# Side-chain replacements in a minibinder against dihydromonapterin reductase

The target is dihydromonapterin reductase from Gammaproteobacteria.

Target sequence: MSKTIVITGVGKRLGYELSKALLKDGYQIVGTYRTEYPSLADLKELGAELYPVDFYQQTQVDDFISQLSNKYNVIRAIVHNASDWSADDSAHHNAAEIMQRMMTVHASVPYQMNLALQDKLRASGHADVIHISDYVAEKGSKKHIAYAASKAAMNNMTLSFASLLAPEIKVNTISPALLKFNPHDGEAYKEKAMAKALLPREAGFDEVIEGVKMLLDSRFMTGRNLQFDGGRHLR

Starting binder sequence: HSSSSEEEEALLRRLMEEALQFLRNHGLGDEDIAELAEGLAAAVANLEASGISPDEIVDMIVDAMEWANDFDSTEAILLFVAKYQ

All structures and outcomes described here come from computed predictions rather than measurements.

## Variant 1: W67H

When W67H is introduced into the starting design, predicted binding to the target declines. In binder helix 3, W67 rests against target W85, H144 and Y147. Histidine keeps the first two and adds a hydrogen bond to W85, but loses Y147, which suggests that the smaller ring covers this aromatic patch less well. Binder E66 also trades its packing on target A193 and K196 for L178. The starting design remains the incumbent, the best design so far.

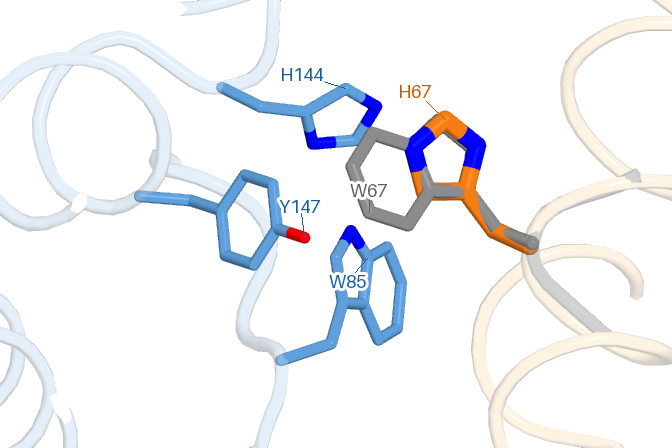
Binder W67H with target W85, H144 and Y147, showing the old side chain in gray, the new one in orange and target residues in blue. Dashes in these pictures mark polar contacts in a single prediction; some don't hold up in repeat predictions, and the text doesn't count them.

## Variant 2: D70Q and A82R

The double replacement D70Q and A82R strengthens modelled binding to the target. In helix 3, D70 forms a salt bridge with target R13, whereas glutamine only brushes target R13, D134 and Y147. In helix 4, A82 has no stable contact and arginine grazes target A91. Removing a negative charge near D134 may help, but these faint contacts do not settle which replacement is responsible. Both are carried forward.

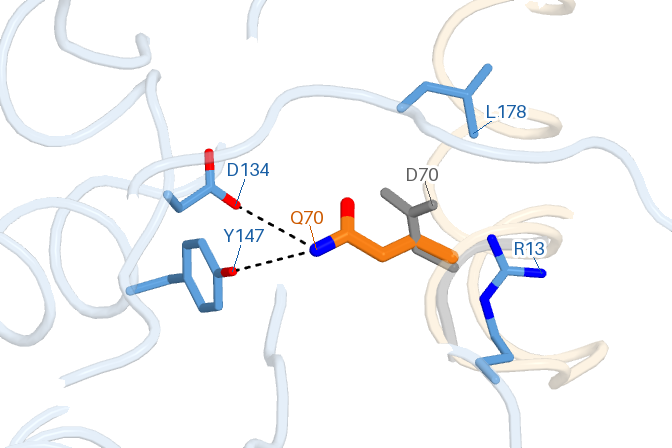
Binder D70Q with target R13, D134, Y147 and L178.

## Variant 3: E75Y

The E75Y variant's predicted grip on the target is about as tight as before. Both side chains at this helix 4 position lie against target W85, and tyrosine also reaches target H92. The backbone of binder M65 gains a hydrogen bond to target Y189. The added contacts bring no evident benefit, and E75 stays.

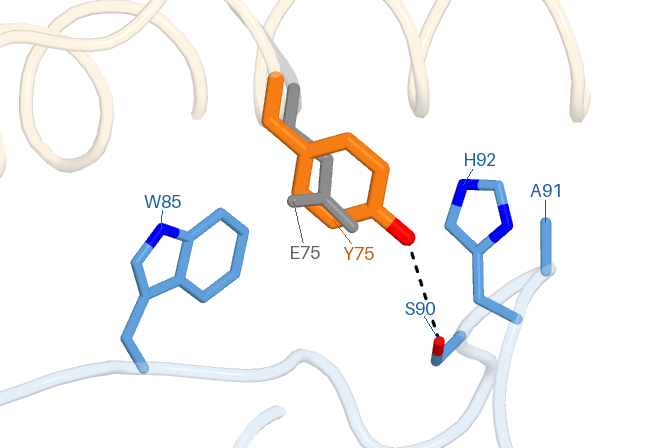
Binder E75Y with target W85, S90, A91 and H92.

## Variant 4: Q70E

Against the target, the Q70E variant is predicted to perform on par with the incumbent. Glutamate packs against target R13 and restores a salt bridge to it, replacing the light contacts of glutamine. A negative charge is thus tolerated here, so charge removal alone is an unlikely explanation for variant 2. Q70 is retained.

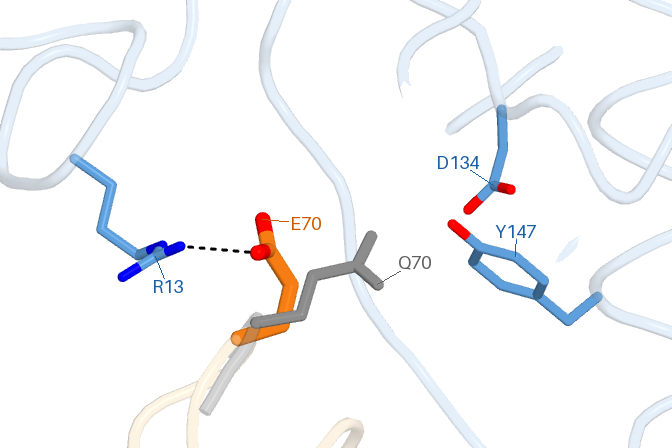
Binder Q70E with target R13, D134 and Y147.

## Variant 5: E66A and R82M

In this binder, E66A with R82M reduces computed binding. From helix 3, E66 packs against target L178, Y189, A193 and K196 and forms salt bridges with K196 and R232. Alanine keeps only a slight contact with Y189, while either residue at binder position 82 just grazes target A91. Binder D63 gains a salt bridge to K196 and binder N69 gains packing on target N182, apparently without compensating. Losing the glutamate is the likelier cause, although it is not isolated here. Neither replacement is kept.

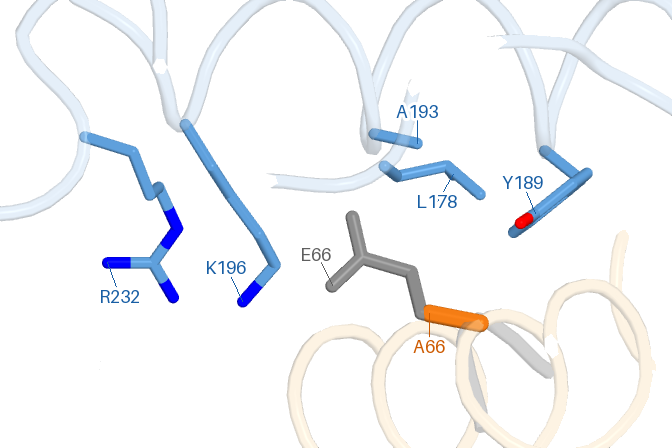
Binder E66A with target L178, Y189, A193, K196 and R232.

## Variant 6: M65F and L79N

When M65F and L79N are introduced into the incumbent, predicted binding declines. Phenylalanine in helix 3 meets target Y189, as methionine does. In helix 4, leucine skims target A87, D89 and A91, and asparagine skims A87, S90 and A91. Such similar contacts do not explain the decline, and the pair is dropped.

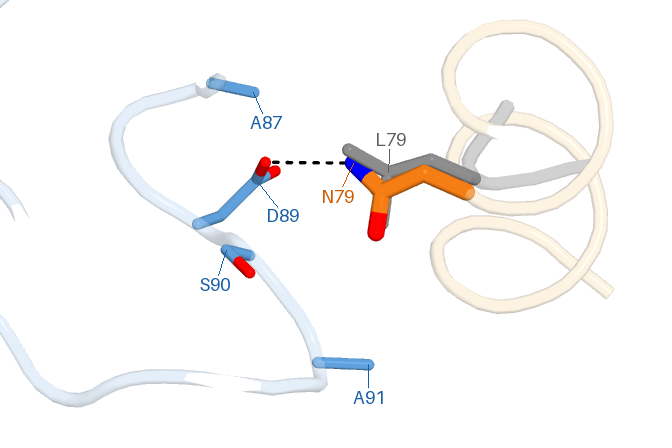
Binder L79N with target A87, D89, S90 and A91.

## Variant 7: F22A

The helix 1 replacement F22A strengthens predicted binding to the target. Phenylalanine makes only marginal contact with target D185, and alanine makes none that persists. Elsewhere, the backbone of binder M65 gains a hydrogen bond to target Y189. The benefit may be indirect, with removal of a bulky ring letting the binder settle better, although the same bond appears without benefit in variant 3. F22A joins the incumbent.

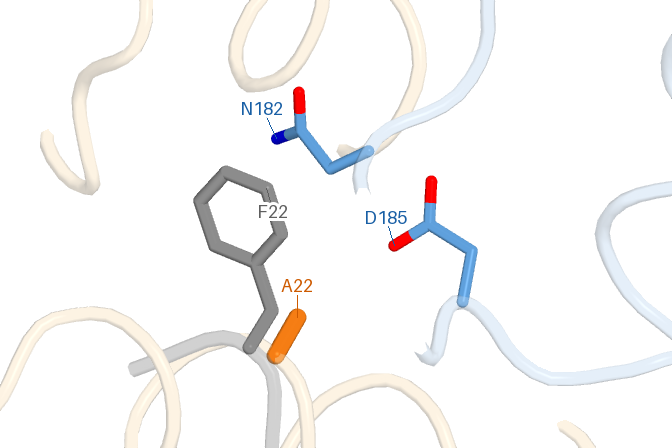
Binder F22A with target N182 and D185.

## Variant 8: E18K and V58D

With E18K and V58D, the binder's modelled grip on the target is far looser than before. In the incumbent, E18 of helix 1 lies against target G186 and A188 and hydrogen-bonds to the backbone of E187, A188 and Y189. V58 of helix 3 rests on target K192. The variant cannot be placed reliably on the target, so its contacts are unknown. Lysine cannot accept hydrogen bonds from backbone amides, and aspartate removes a nonpolar surface, so either could contribute. Both are discarded.

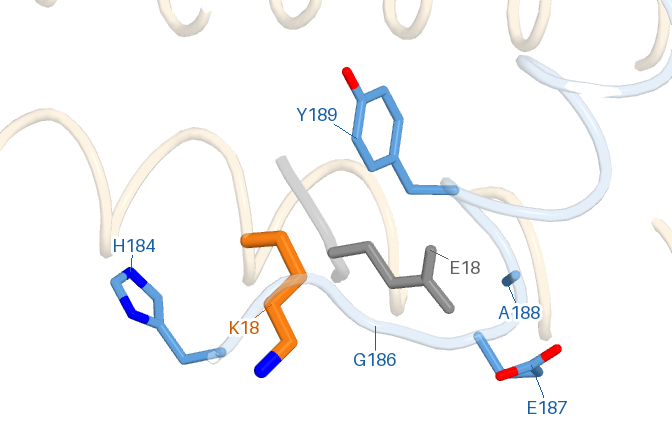
Binder E18K with target H184, G186, E187, A188 and Y189.

## Variant 9: N69V and R82A

Against the target, the variant carrying N69V and R82A is predicted to perform worse than the incumbent. In helix 3, N69 hydrogen-bonds to target N182, D185 and Y189, and through its backbone to R13. Valine offers only packing, against target L178, F181 and Y189. The bonds from binder M65 to target Y189 and from binder Q70 to target Y147 also disappear, as does the faint contact of position 82 with target A91. The lost polar network is a plausible cause, but R82A may contribute. The incumbent stands.

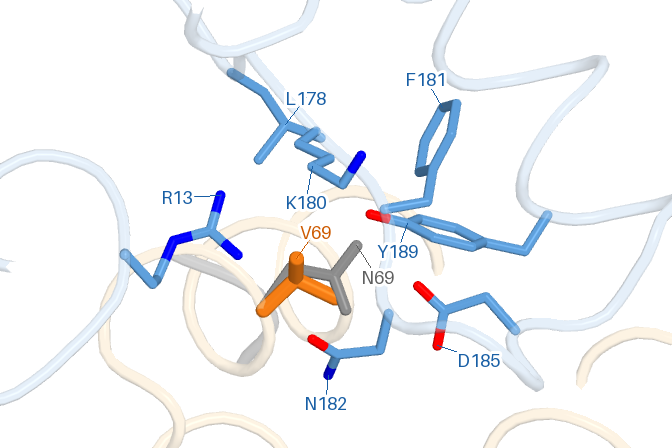
Binder N69V with target R13, L178, K180, F181, N182, D185 and Y189.

## Variant 10: D72P

In this binder, D72P greatly reduces predicted binding. In the loop between helices 3 and 4, proline touches target K12 as aspartate does. However, the backbones of binder M65, Q70 and F71 lose their hydrogen bonds to target Y189, R13 and K12, respectively. Proline restricts backbone geometry and probably displaces the end of helix 3. D72 stays.

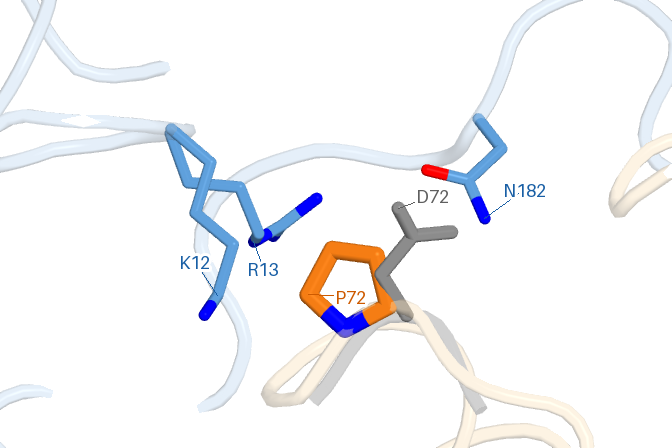
Binder D72P with target K12, R13 and N182.

## Variant 11: L79E

When L79E is introduced into the incumbent, computed binding to the target improves. In the current incumbent, L79 of helix 4 packs against target W85, whereas glutamate only skirts target W85, A87, S90 and H92. No new bond accounts for the gain. A charged side chain that favors helices may suit this edge of the interface, whereas the asparagine of variant 6 has neither property. L79E is carried forward.

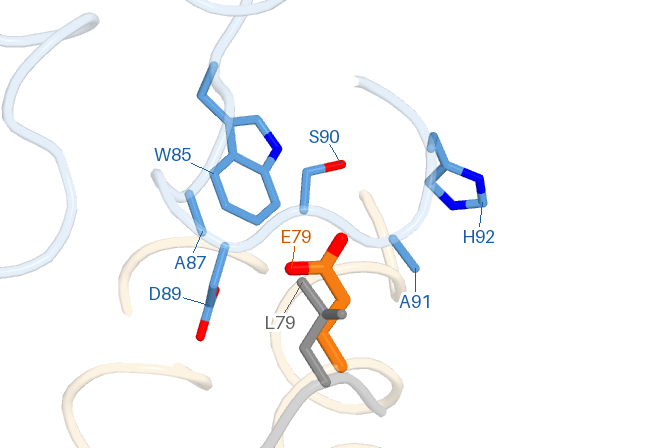
Binder L79E with target W85, A87, D89, S90, A91 and H92.

## Variant 12: F71R and K83H

The paired replacements F71R and K83H weaken predicted binding to the target. At the end of helix 3, F71 lies against target S83, D84, W85 and Y147. Arginine adds hydrogen bonds to S83 and keeps the backbone bond to target K12, but loses Y147 and brings a positive charge close to that lysine. In helix 4, histidine exchanges the salt bridge from binder K83 to target D89 for a hydrogen bond. Binder E18, Q70 and E75 also lose bonds to target E187, R13 and H92, respectively. Either replacement could be costly, and neither is kept.

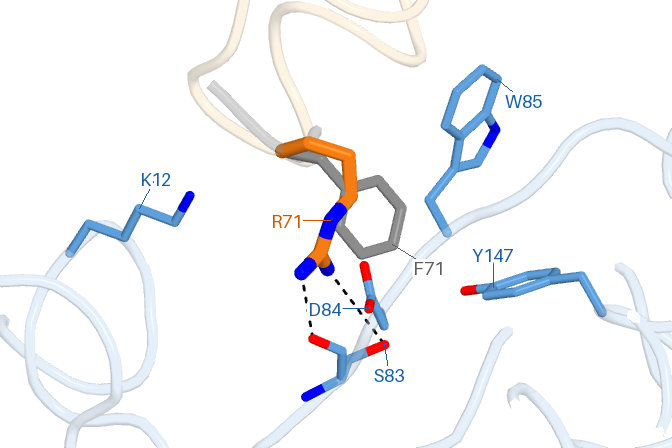
Binder F71R with target K12, S83, D84, W85 and Y147.

## Variant 13: E66K

The E66K variant's predicted grip on the target is looser than before. Lysine retains only the packing against target L178, giving up Y189, A193 and the salt bridges to K196 and R232. Target K196 also switches partners from binder D63 to D59. In line with variant 5, this basic patch appears to prefer an acidic partner, and E66 is retained.

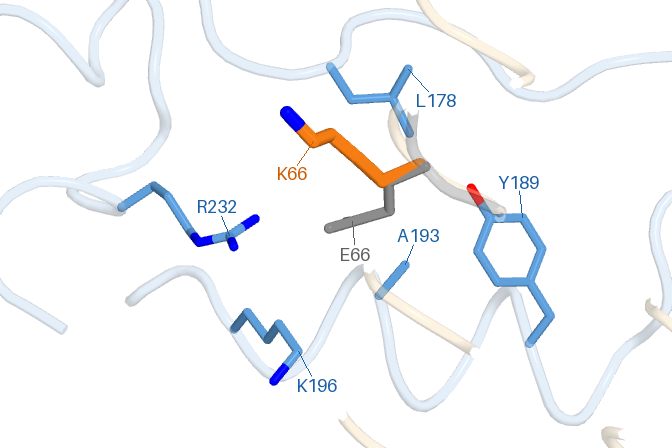
Binder E66K with target L178, Y189, A193, K196 and R232.

## Variant 14: E75D and R82I

Against the target, the variant with E75D and R82I is expected to perform about as well as the incumbent. Binder E75 packs against target W85 and hydrogen-bonds to H92, while the shorter aspartate scarcely reaches W85. Isoleucine loses the slight contact of R82 with target A91. These helix 4 contacts seem dispensable, and the incumbent is unchanged.

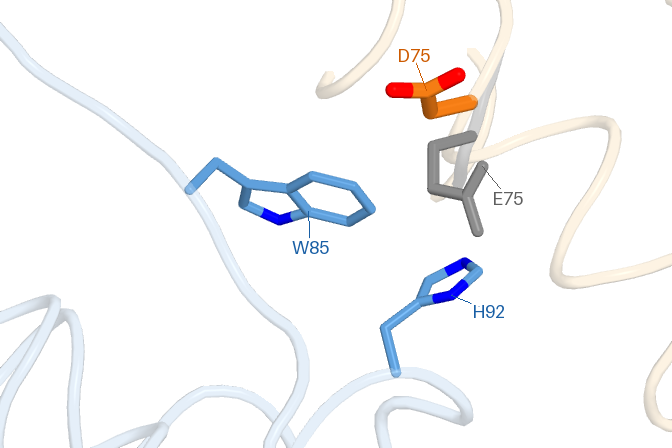
Binder E75D with target W85 and H92.

## Variant 15: E66D and D72G

In this binder, E66D with D72G reduces modelled binding. Aspartate at 66 keeps the salt bridges to target K196 and R232 and hydrogen-bonds to Y189, but no longer packs against L178, A193 or K196. Glycine replaces packing on target K12 with a backbone hydrogen bond. Binder H26 gains a bond to target N182, while target Y189 loses its bond to binder M65 and its packing with binder N69. Shorter reach at 66 or a more flexible loop could be responsible. Both replacements are dropped.

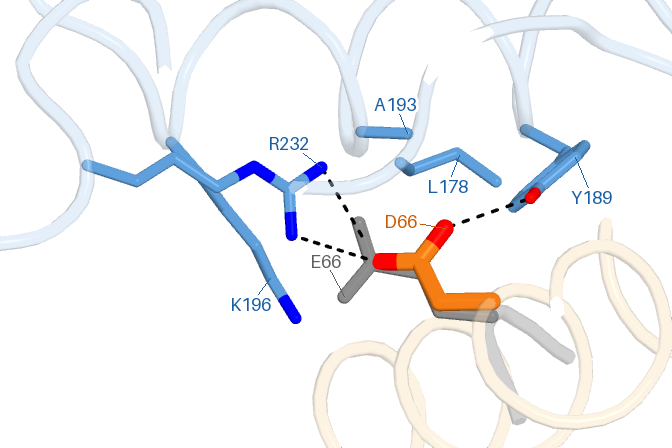
Binder E66D with target L178, Y189, A193, K196 and R232.

## Variant 16: L11V

When L11V is introduced into the incumbent, predicted binding holds steady. In helix 1, leucine brushes target A188 and K192, and valine only K192, so there is probably little to lose. L11 stays.

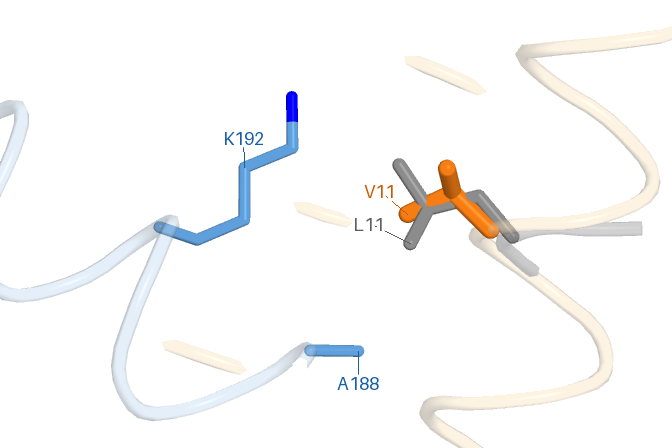
Binder L11V with target A188 and K192.

## The final design and what the target favors

The best design overall is variant 11, which carries F22A, D70Q, L79E and A82R. It is predicted to bind far better than the starting design, and its interface is modelled with confidence.

Final binder sequence: HSSSSEEEEALLRRLMEEALQALRNHGLGDEDIAELAEGLAAAVANLEASGISPDEIVDMIVDAMEWANQFDSTEAILEFVRKYQ

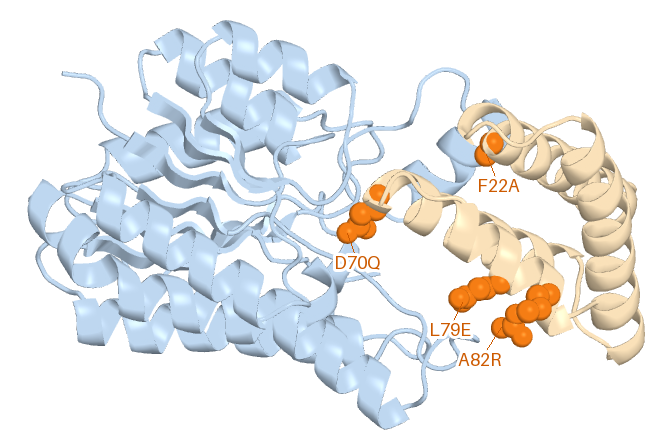
The final complex, with the target in pale blue, the binder in pale orange and the side chains that differ from the start as orange spheres.

The predictions favor an interface carried by binder helix 3. Position 66 suits glutamate, which pairs with target K196 and R232 while packing against their neighbors. Position 67 favors tryptophan over histidine against target W85, H144 and Y147. Position 70 accepts glutamate or glutamine, the latter bonding to target D134 and Y147 in the final model.

Evidence from paired replacements is less certain. It supports an aromatic binder F71 beside target W85 and Y147, a polar N69 bonding to target N182, D185 and Y189, and nonpolar V58 and M65 against target K192 and Y189. Outside helix 3, it supports an acidic E18 facing the backbone of target E187 to Y189 and a basic K83 facing target D89.

The predicted gains from single replacements lie at the margins, with a small residue at binder position 22 and glutamate at 79. Positions 11 and 75 tolerate the changes tried, and no clear requirement emerges at 82. The predictions disfavor proline at 72 and a positive charge at 66, and more tentatively a positive charge at 18 or 71, a shorter side chain at 66 and a nonpolar one at 69.